# Fitting a helical minibinder to Hpa3

Hpa3, from Xanthomonas, presents a chemically mixed site. Leucines and valines lie along its helices and strands, interspersed with charged side chains and exposed backbone groups. A binder has to cover the greasy surface without stranding polar atoms that would otherwise bond to water.

The target sequence, which may be one domain of the protein: MILESHNQTAATTAFFIGLSACLGLPGELAQRLGEGETILGPAGMLCRVHTQGQPGELMAFPEVILPLAARELGGEEVVMLLSLQEQLLTEYGWRLTLSDLGLLCVCPLLLVRTPEEVAAALDRGQVVARVVLDALATQVDKTQEVAS

The starting design, a 71-residue minibinder: SPEEEYAESILRIVREMLDEDEAEELEALLEENGGSTWSALFQFLRDNEANAKEIFLQILSAARELYRRRR

Co-folded model of the target and the binder:
């Protein structure tokens, strides 16, 4: 929080107060989320929200981060994830991406603006992240069966 | 649709990564797959296994840049 632009501090604070109310987060977690920290969401997935813009035109960039470095994916996992990408887009409106640290991540296709929209997105993103993790777990099991 | 616009943006970025022969191969796969971006990219990565992971990581990086770009 310390080094954010003062021009946007009040709007950002109001946004994250609203978001914490929608998510039912304790104030400590809401503050950390507002400072750009990754927090553990209620469904057990890592969540982060970045905001941009001016008061009244704030845009939010929620993302859900998986505990897997994309560099550690094998070739079969990569191709499976690419085919899953189409399903994620059409069924959920979400896409695969990278976090700043190179972890596999999911983010919404469409921009969101309000705390209510962001809260809904984080809830949905945790479901999407679970779908991705389950697909990866199934692929690992299939690879082990073939190898044995 | 927003999904189609996203897919087209990804294709544009992937094409910028490719040499002329690779781009021709991708265009042929697009025709074979009825213009389906994800089906064509899936087959392209299977046909180019040595580079598949690098291409995939660039797709994910492109997705992040498109997400953060102001509309």
């Amino acid at each position: 929080m310390i080094l954010e632009s003062h021009n946007q501090t009040a709007a950002t604070t109001a946004f994250f107060i609203g978001l914490s109310a929608c998510l039912g987060l304790p104030g400590e977690l809401a503050q950390r989320l507002g400072e750009g920290e990754t927090i553990l969401g209620p469904a057990g997935m890592l969540c982060r929200v970045h905001t941009q813009g001016q008061p009244g035109e704030l845009m939010a960039f929620p993302e859900v981060i998986l505990p897997l470095a994309a560099r550690e994916l094998g070739g079969e996992e990569v191709v499976m994830l690419l085919s899953l990408q189409e399903q994620l887009l059409t069924e959920y409106g979400w896409r695969l991406t990278l976090s700043d640290l190179g972890l596999l991540c999911v983010c919404p296709l469409l921009l969101v603006r309000t705390p209510e929209e962001v809260a809904a997105a984080l809830d949905r993103g945790q479901v999407v992240a679970r779908v991705v993790l389950d697909a990866l777990a199934t692929q690992v099991d299939k690879t082990q069966e073939v190898a044995s | 649709s927003p999904e189609e616009e996203y897919a087209e943006s990804i294709l544009r970025i992937v094409r910028e990564m490719l040499d002329e022969d690779e781009a021709e191969e991708l265009e042929a796969l697009l025709e074979e797959n009825g213009g389906s971006t994800w089906s064509a990219l899936f087959q392209f990565l299977r046909d180019n296994e040595a580079n598949a992971k690098e291409i995939f990581l660039q797709i994910l990086s492109a997705a992040r840049e498109l997400y953060r770009r102001r509309r």

All structures here are computed, and each verdict rests on a predicted score for the interface, with no affinity measured. Every mutant is made from the best design so far, called the reference, and compared with it. Mutations are always in the binder.

## The first helix and the Hpa3 helical face

E3Q removes the charge from Glu3, which rests against target Leu89 and Leu109. Predicted affinity is essentially unchanged, and the reference stays. Gln3 touches only Leu109, so neither the charge nor the Leu89 contact seems to matter much.

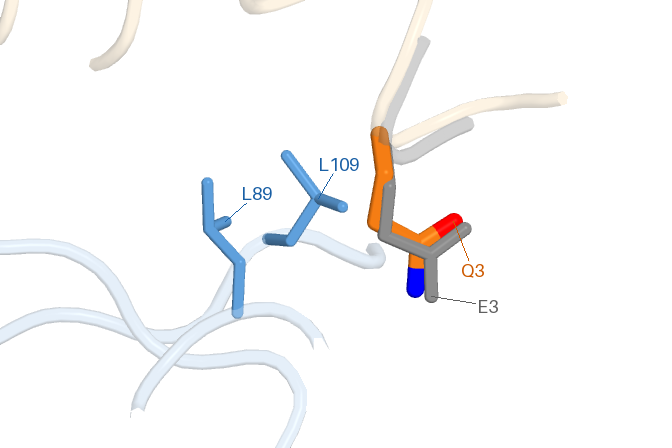
E3Q beside target Leu89 and Leu109, with the old side chain gray, the new one orange and target residues blue. In every panel, a dashed line is a polar contact in that particular model; the text follows the consensus of the predictions, so the two can differ.

K53Y replaces a fourth-helix lysine that packs against target Arg71 and hydrogen-bonds to the backbone of Arg71 and Leu73. This mutant is predicted to bind worse. Tyr53 bonds to the backbone of Ala70 and Arg71 instead and reaches Val78, while binder Phe56 and Leu57 lose packing. The rigid ring may be unable to reach the Leu73 backbone, and may displace its neighbors.

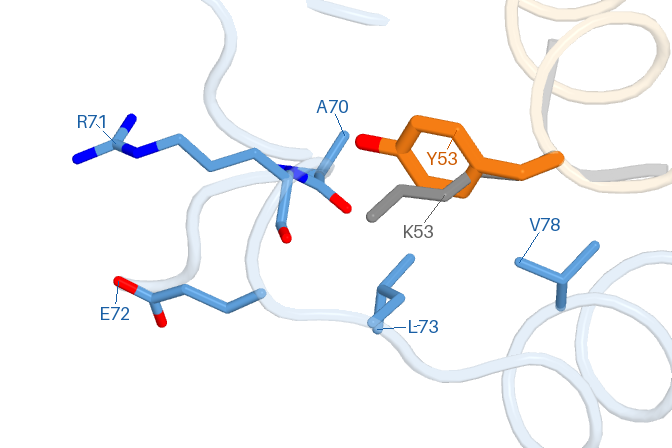
K53Y with target Ala70, Arg71, Leu73 and Val78.

F42R puts a positive charge in the third helix, where Phe42 lies against target Val79 and Ser83. Predicted affinity rises, and the mutant becomes the reference. Arg42 retains that packing, touches Leu82, and adds a hydrogen bond to Ser83 and a salt bridge with Glu86. Arginine probably suits this partly polar patch because its stem can pack while its tip bonds.

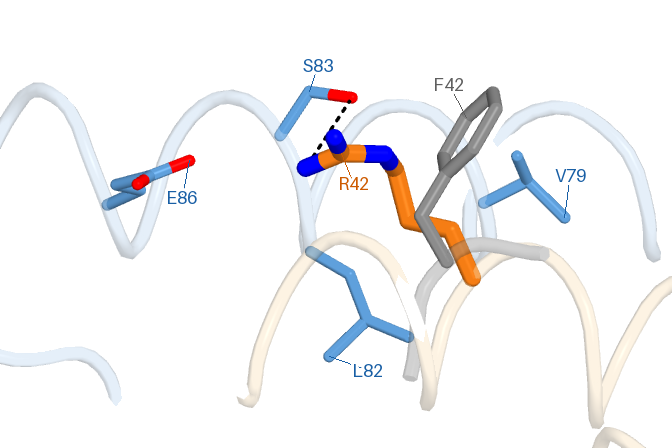
F42R with target Val79, Leu82, Ser83 and Glu86.

E3F, S36K, K53F and R71F come together. Binder Glu3 touches target Leu89 and Leu109, Lys53 bonds to the target backbone, and Ser36 and the binder's own Arg71 only graze Glu86 and Met59, respectively. The combination is inferior by the score. Phe3 adds target Gly93, Phe71 covers Met59, Phe61 and Leu111, and Lys36 finds no steady partner. Phe53 packs but makes no hydrogen bonds, a loss that may outweigh the extra nonpolar contact.

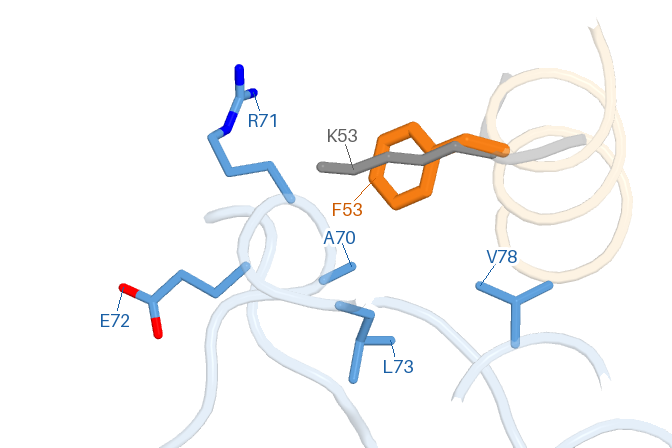
K53F with target Ala70, Arg71, Leu73 and Val78.

Another mutant combines R46K, K53Y, L60Q and L66M. Arg46 lies on target Val79, Lys53 bonds to the Arg71 and Leu73 backbone, and Leu66 skims Arg95. Leu60 covers the strand residues Leu96, Thr97 and Leu98, with a backbone hydrogen bond to Thr97. Predicted affinity falls sharply. Lys46 and Met66 behave like their predecessors, Tyr53 again misses Leu73, and Gln60 loses Leu98 and the Thr97 bond. Since K53Y alone costs less, a polar amide on this greasy strand plausibly adds to the damage.

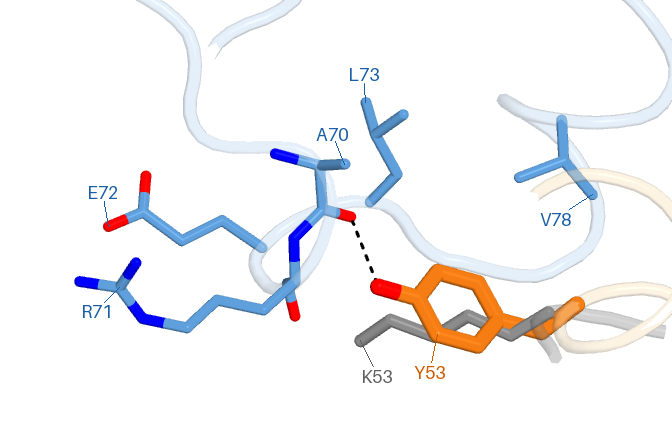
K53Y with target Ala70, Arg71, Leu73 and Val78.

W38Q exchanges the third-helix tryptophan, which spans target Leu82, Gln85, Glu86 and Leu89, for a smaller polar residue. It is expected to reduce affinity greatly. The model cannot place this mutant reliably, so no new contacts can be described, but the broad indole may be an anchor.

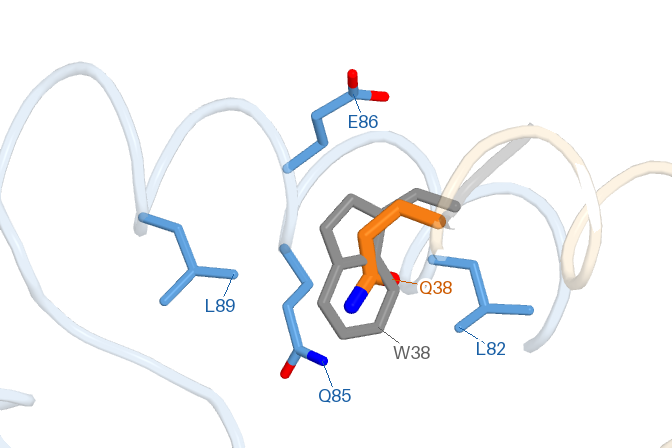
W38Q with target Leu82, Gln85, Glu86 and Leu89.

W38L offers the same patch a nonpolar replacement for Trp38. It too is predicted to bind far worse. Leu38 reaches only target Glu86. Hydrophobicity alone appears insufficient without the breadth to span successive turns of the target helix.

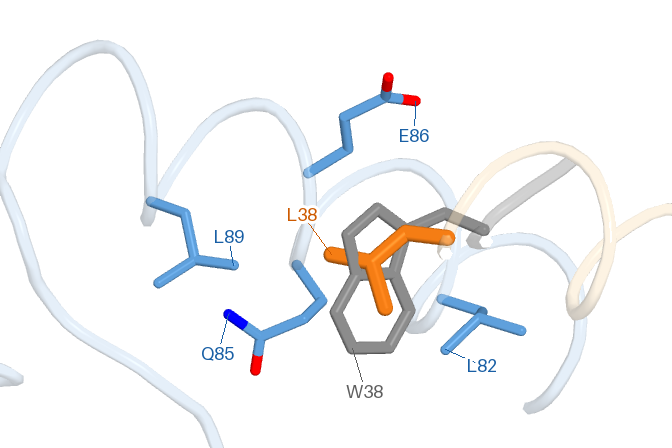
W38L with target Leu82, Gln85, Glu86 and Leu89.

## The target strands and the neighboring helix

A63S, R68L and R70Q alter the binder's C-terminal region. In the reference, Ala63 touches target Thr97, and Arg68 packs on His50 and pairs with Asp100. Binder Arg70 touches Leu110 and bonds to the Leu109 backbone, but sits near the positive Arg95. The triple mutant is superior by the score and becomes the reference. Ser63 adds a hydrogen bond to the Leu96 backbone, and Leu68 trades the salt bridge for packing on Phe61 alongside His50. Gln70 keeps the Leu109 bond, touches Leu111 and hydrogen-bonds to Arg95. Better packing, new bonds and relief of repulsion could each contribute.

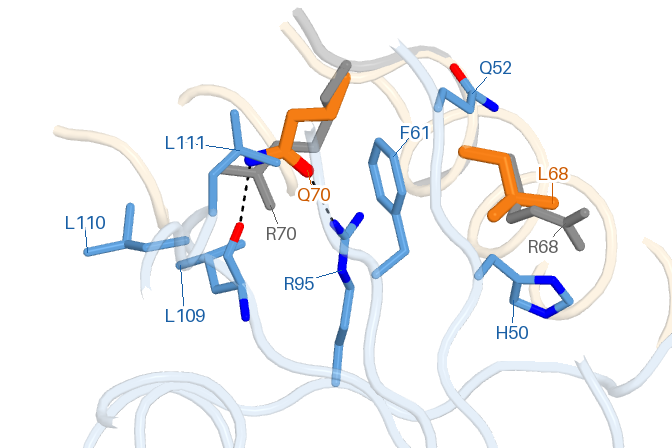
R70Q and R68L with target His50, Phe61, Arg95, Leu109 and Leu111.

L41M, R42Y and L66F follow. Leu41 and Leu66 have only glancing contact with target Leu82 and Arg95, respectively. Arg42 packs on Val79 and bonds to Ser83, though its Glu86 salt bridge is absent from this reference. Predicted affinity falls steeply. Met41 and Phe66 remain marginal, Tyr42 packs without the Ser83 bond, and binder Phe56 loses target Leu73. The result fits the earlier preference for arginine over a ring at 42, although the other mutations may share the blame.

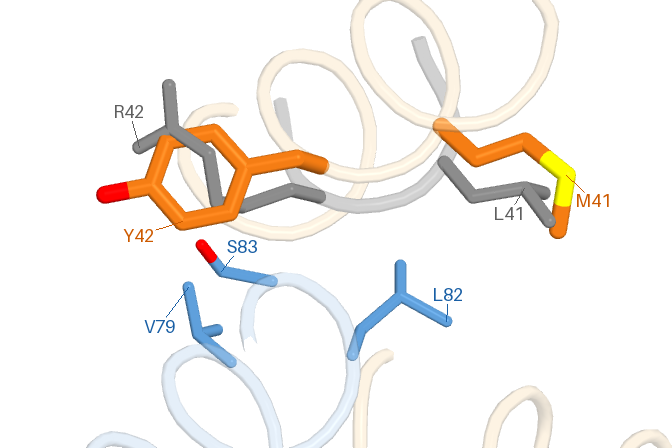
R42Y and L41M with target Val79, Leu82 and Ser83.

S39R, S61V and S63Y replace three serines. Ser39 brushes target Glu86 and Ser61 brushes Leu98, while Ser63 sits on Thr97 and bonds to the Leu96 backbone. The mutant is predicted to bind much worse. Arg39 makes no lasting contact, Val61 stays peripheral, and Tyr63 abandons both partners for Arg95. Binder Trp38, Phe56 and Tyr67 all lose some packing, suggesting that a bulky residue at 63 may pry the surfaces apart.

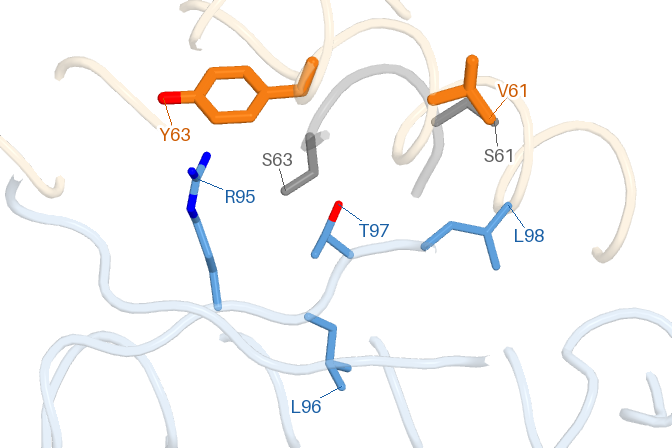
S63Y and S61V with target Arg95, Leu96, Thr97 and Leu98.

P2F, S36N, L60R and R64Q are made together. Pro2 rests on target Leu109 and Leu110, Ser36 grazes Glu86, and Leu60 covers Leu96, Thr97, Leu98 and Leu104. Arg64 lies near target Arg48, pairs with Glu63 and packs on Ser99 and Asp100; it and Leu60 also hydrogen-bond to the strand backbone. The score marks this mutant as far inferior, and the binder shifts position. Phe2 keeps its leucine partners and Asn36 has no steady contact. Arg60 moves toward Ser99 and Asp100, and Gln64 merely brushes Arg95. A charge at the greasy position 60 and the loss of Arg64's network are both plausible causes.

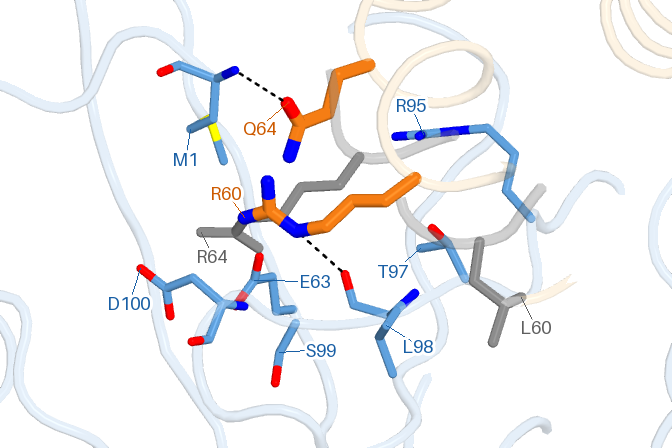
L60R and R64Q with target Glu63, Arg95, Thr97, Leu98, Ser99 and Asp100.

## Along the target helix

W38Q is now made in the current reference, where Trp38 still covers target Leu82, Gln85, Glu86 and Leu89. Once more, predicted affinity falls a long way. Gln38 touches Gln85 and Glu86 but neither leucine, and binder Leu60 and Arg64 lose their backbone bonds to Thr97. The tryptophan may therefore help seat the whole binder.

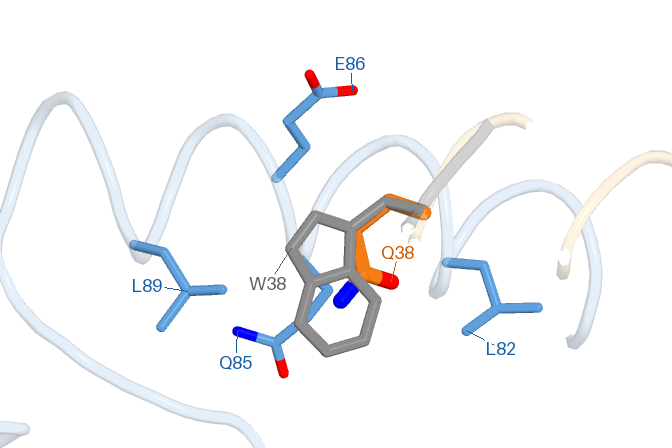
W38Q with target Leu82, Gln85, Glu86 and Leu89.

The next mutant carries E3L, S36D, L45V and F56W. Glu3 touches target Leu89 and Leu109, Ser36 skims Glu86, Leu45 meets Leu82, and Phe56 nestles among Leu73, Val78, Leu81 and Leu82. These mutations are expected to reduce affinity. Leu3 adds Thr90 and Val45 adds Val79, but Asp36 puts a negative charge beside Glu86. Both Trp56 and binder Lys53 lose their hold on Leu73. Repulsion, an oversized ring, or both could explain the result.

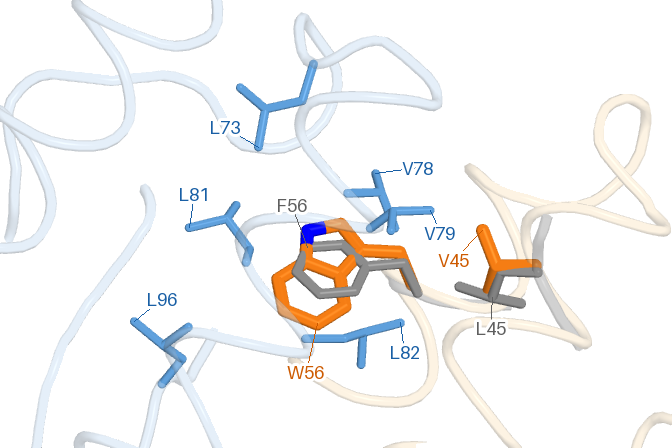
F56W and L45V with target Leu73, Val78, Val79, Leu81 and Leu82.

## Edges of the site and the fourth helix

D19P, R46K, E65R and Q70A form another set. Asp19 and Glu65 have no stable target contact. Arg46 packs on target Val79 and here pairs with Glu76, while Gln70 bonds to Arg95 and the Leu109 backbone and touches Leu111. Predicted affinity holds about level, and the reference is retained. Lys46 keeps only Val79, and the other new residues have no steady partners. Unless the effects cancel, Gln70's bonds and the Glu76 salt bridge add little, perhaps because water competes for them.

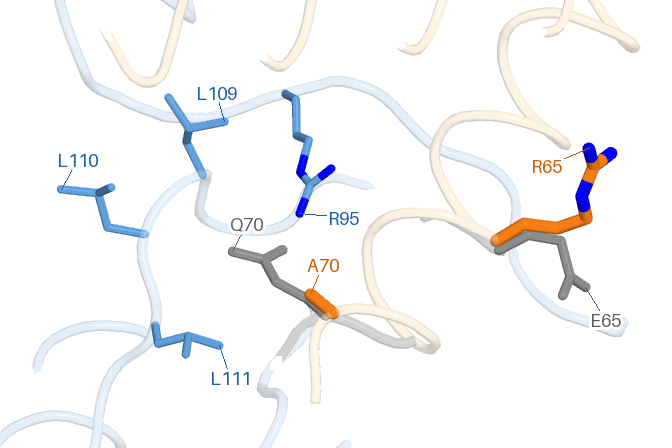
Q70A and E65R with target Arg95, Leu109, Leu110 and Leu111.

P2A trims the proline that lies on target Leu109 and Leu110. The score hardly distinguishes this mutant from the reference, which stays. Ala2 keeps only Leu109, so the Leu110 contact appears dispensable.

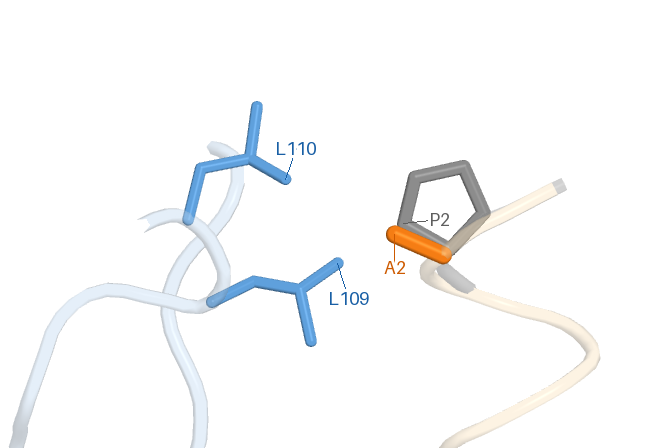
P2A with target Leu109 and Leu110.

L68S puts a small polar residue where Leu68 packs on target His50 and Phe61. On its own, it is predicted to bind worse. Ser68 only grazes Gln52, and binder Leu60 loses its backbone bond to Thr97. Covering those rings probably helps hold down the end of the helix.

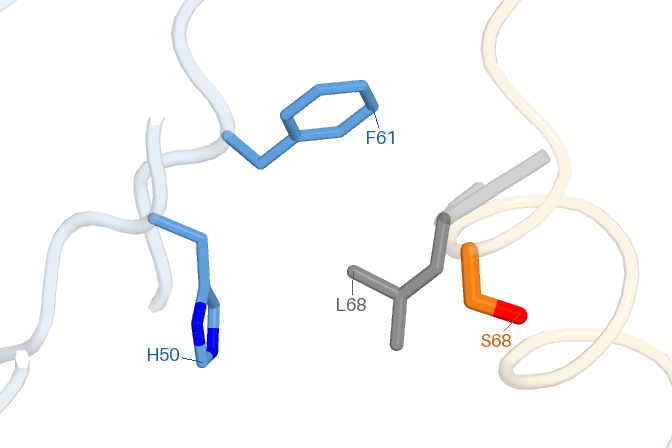
L68S with target His50 and Phe61.

E3F, F56V and L68Y change three packing residues: Glu3 on target Leu89 and Leu109, Phe56 in the pocket running from Leu73 to Leu82, and Leu68 on His50 and Phe61. Predicted affinity falls. Phe3 keeps only Leu89, whereas Tyr68 keeps both partners and bonds to target Glu63. Val56 reaches Val78 and Leu81 but neither Leu73 nor Leu82, and binder Arg42 exchanges Val79 and Ser83 for Glu86. An underfilled pocket is a likely contributor.

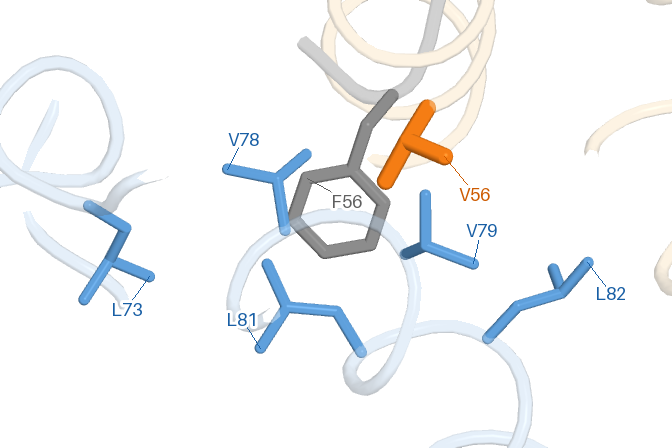
F56V with target Leu73, Val78, Leu81 and Leu82.

E22D, L45A, K53Q and L57I are combined. Glu22 has no steady target contact, Leu45 packs on target Leu82, Lys53 bonds to the Arg71 and Leu73 backbone, and Leu57 touches Ala70 and Arg71. The set is expected to enhance affinity and becomes the reference. Asp22 makes no lasting contact, Gln53 and Ile57 preserve their predecessors' interactions, and Ala45 retreats to light contact as binder Leu41 settles on Leu82. Removing a positive charge beside target Arg71 may help, but the contacts do not clearly explain the gain.

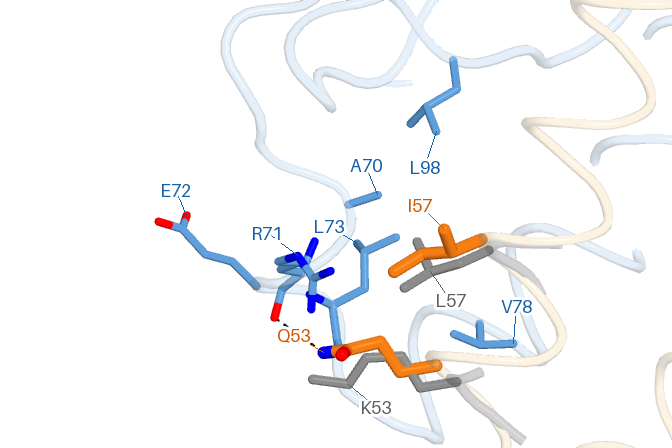
K53Q and L57I with target Ala70, Arg71, Leu73 and Val78.

## The complete interface

This last reference is the best design overall, carrying E22D, F42R, L45A, K53Q, L57I, A63S, R68L and R70Q. It is predicted to bind far better than the start, with a confidently modelled interface.

Its sequence: SPEEEYAESILRIVREMLDEDDAEELEALLEENGGSTWSALRQFARDNEANAQEIFIQILSASRELYLRQR

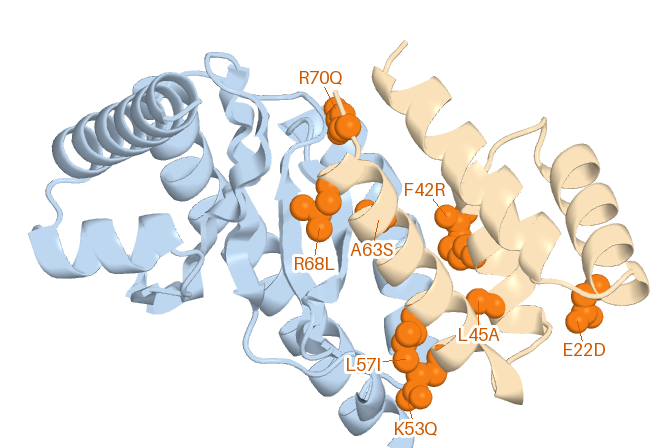
The final complex, with Hpa3 pale blue, the binder pale orange and side chains that differ from the start as orange spheres.

The predictions favor a binder whose third and fourth helices carry the interface. The clearest requirements are the broad ring of Trp38 across target Gln85, Glu86 and Leu89, and a residue such as Leu68 that covers His50 and Phe61. Combined mutants also point to Phe56 in the pocket beside Leu73 and to Leu60 on the strand. Binder Tyr6 and Tyr67 pack around target Arg95, but neither is varied.

Among polar contacts, the predictions favor Arg42 bonding to target Ser83, and a flexible donor at 53, glutamine or lysine, that reaches the Arg71 and Leu73 backbone. They also lean toward a small residue at 63 and toward keeping Arg64. Positions 2, 3, 46 and 70 seem more forgiving. The changes to avoid are smaller residues at 38 and serine at 68, rings at 42, 53 or 63, and, less certainly, a resized side chain at 56, polarity at 60 or an acid at 36 beside target Glu86.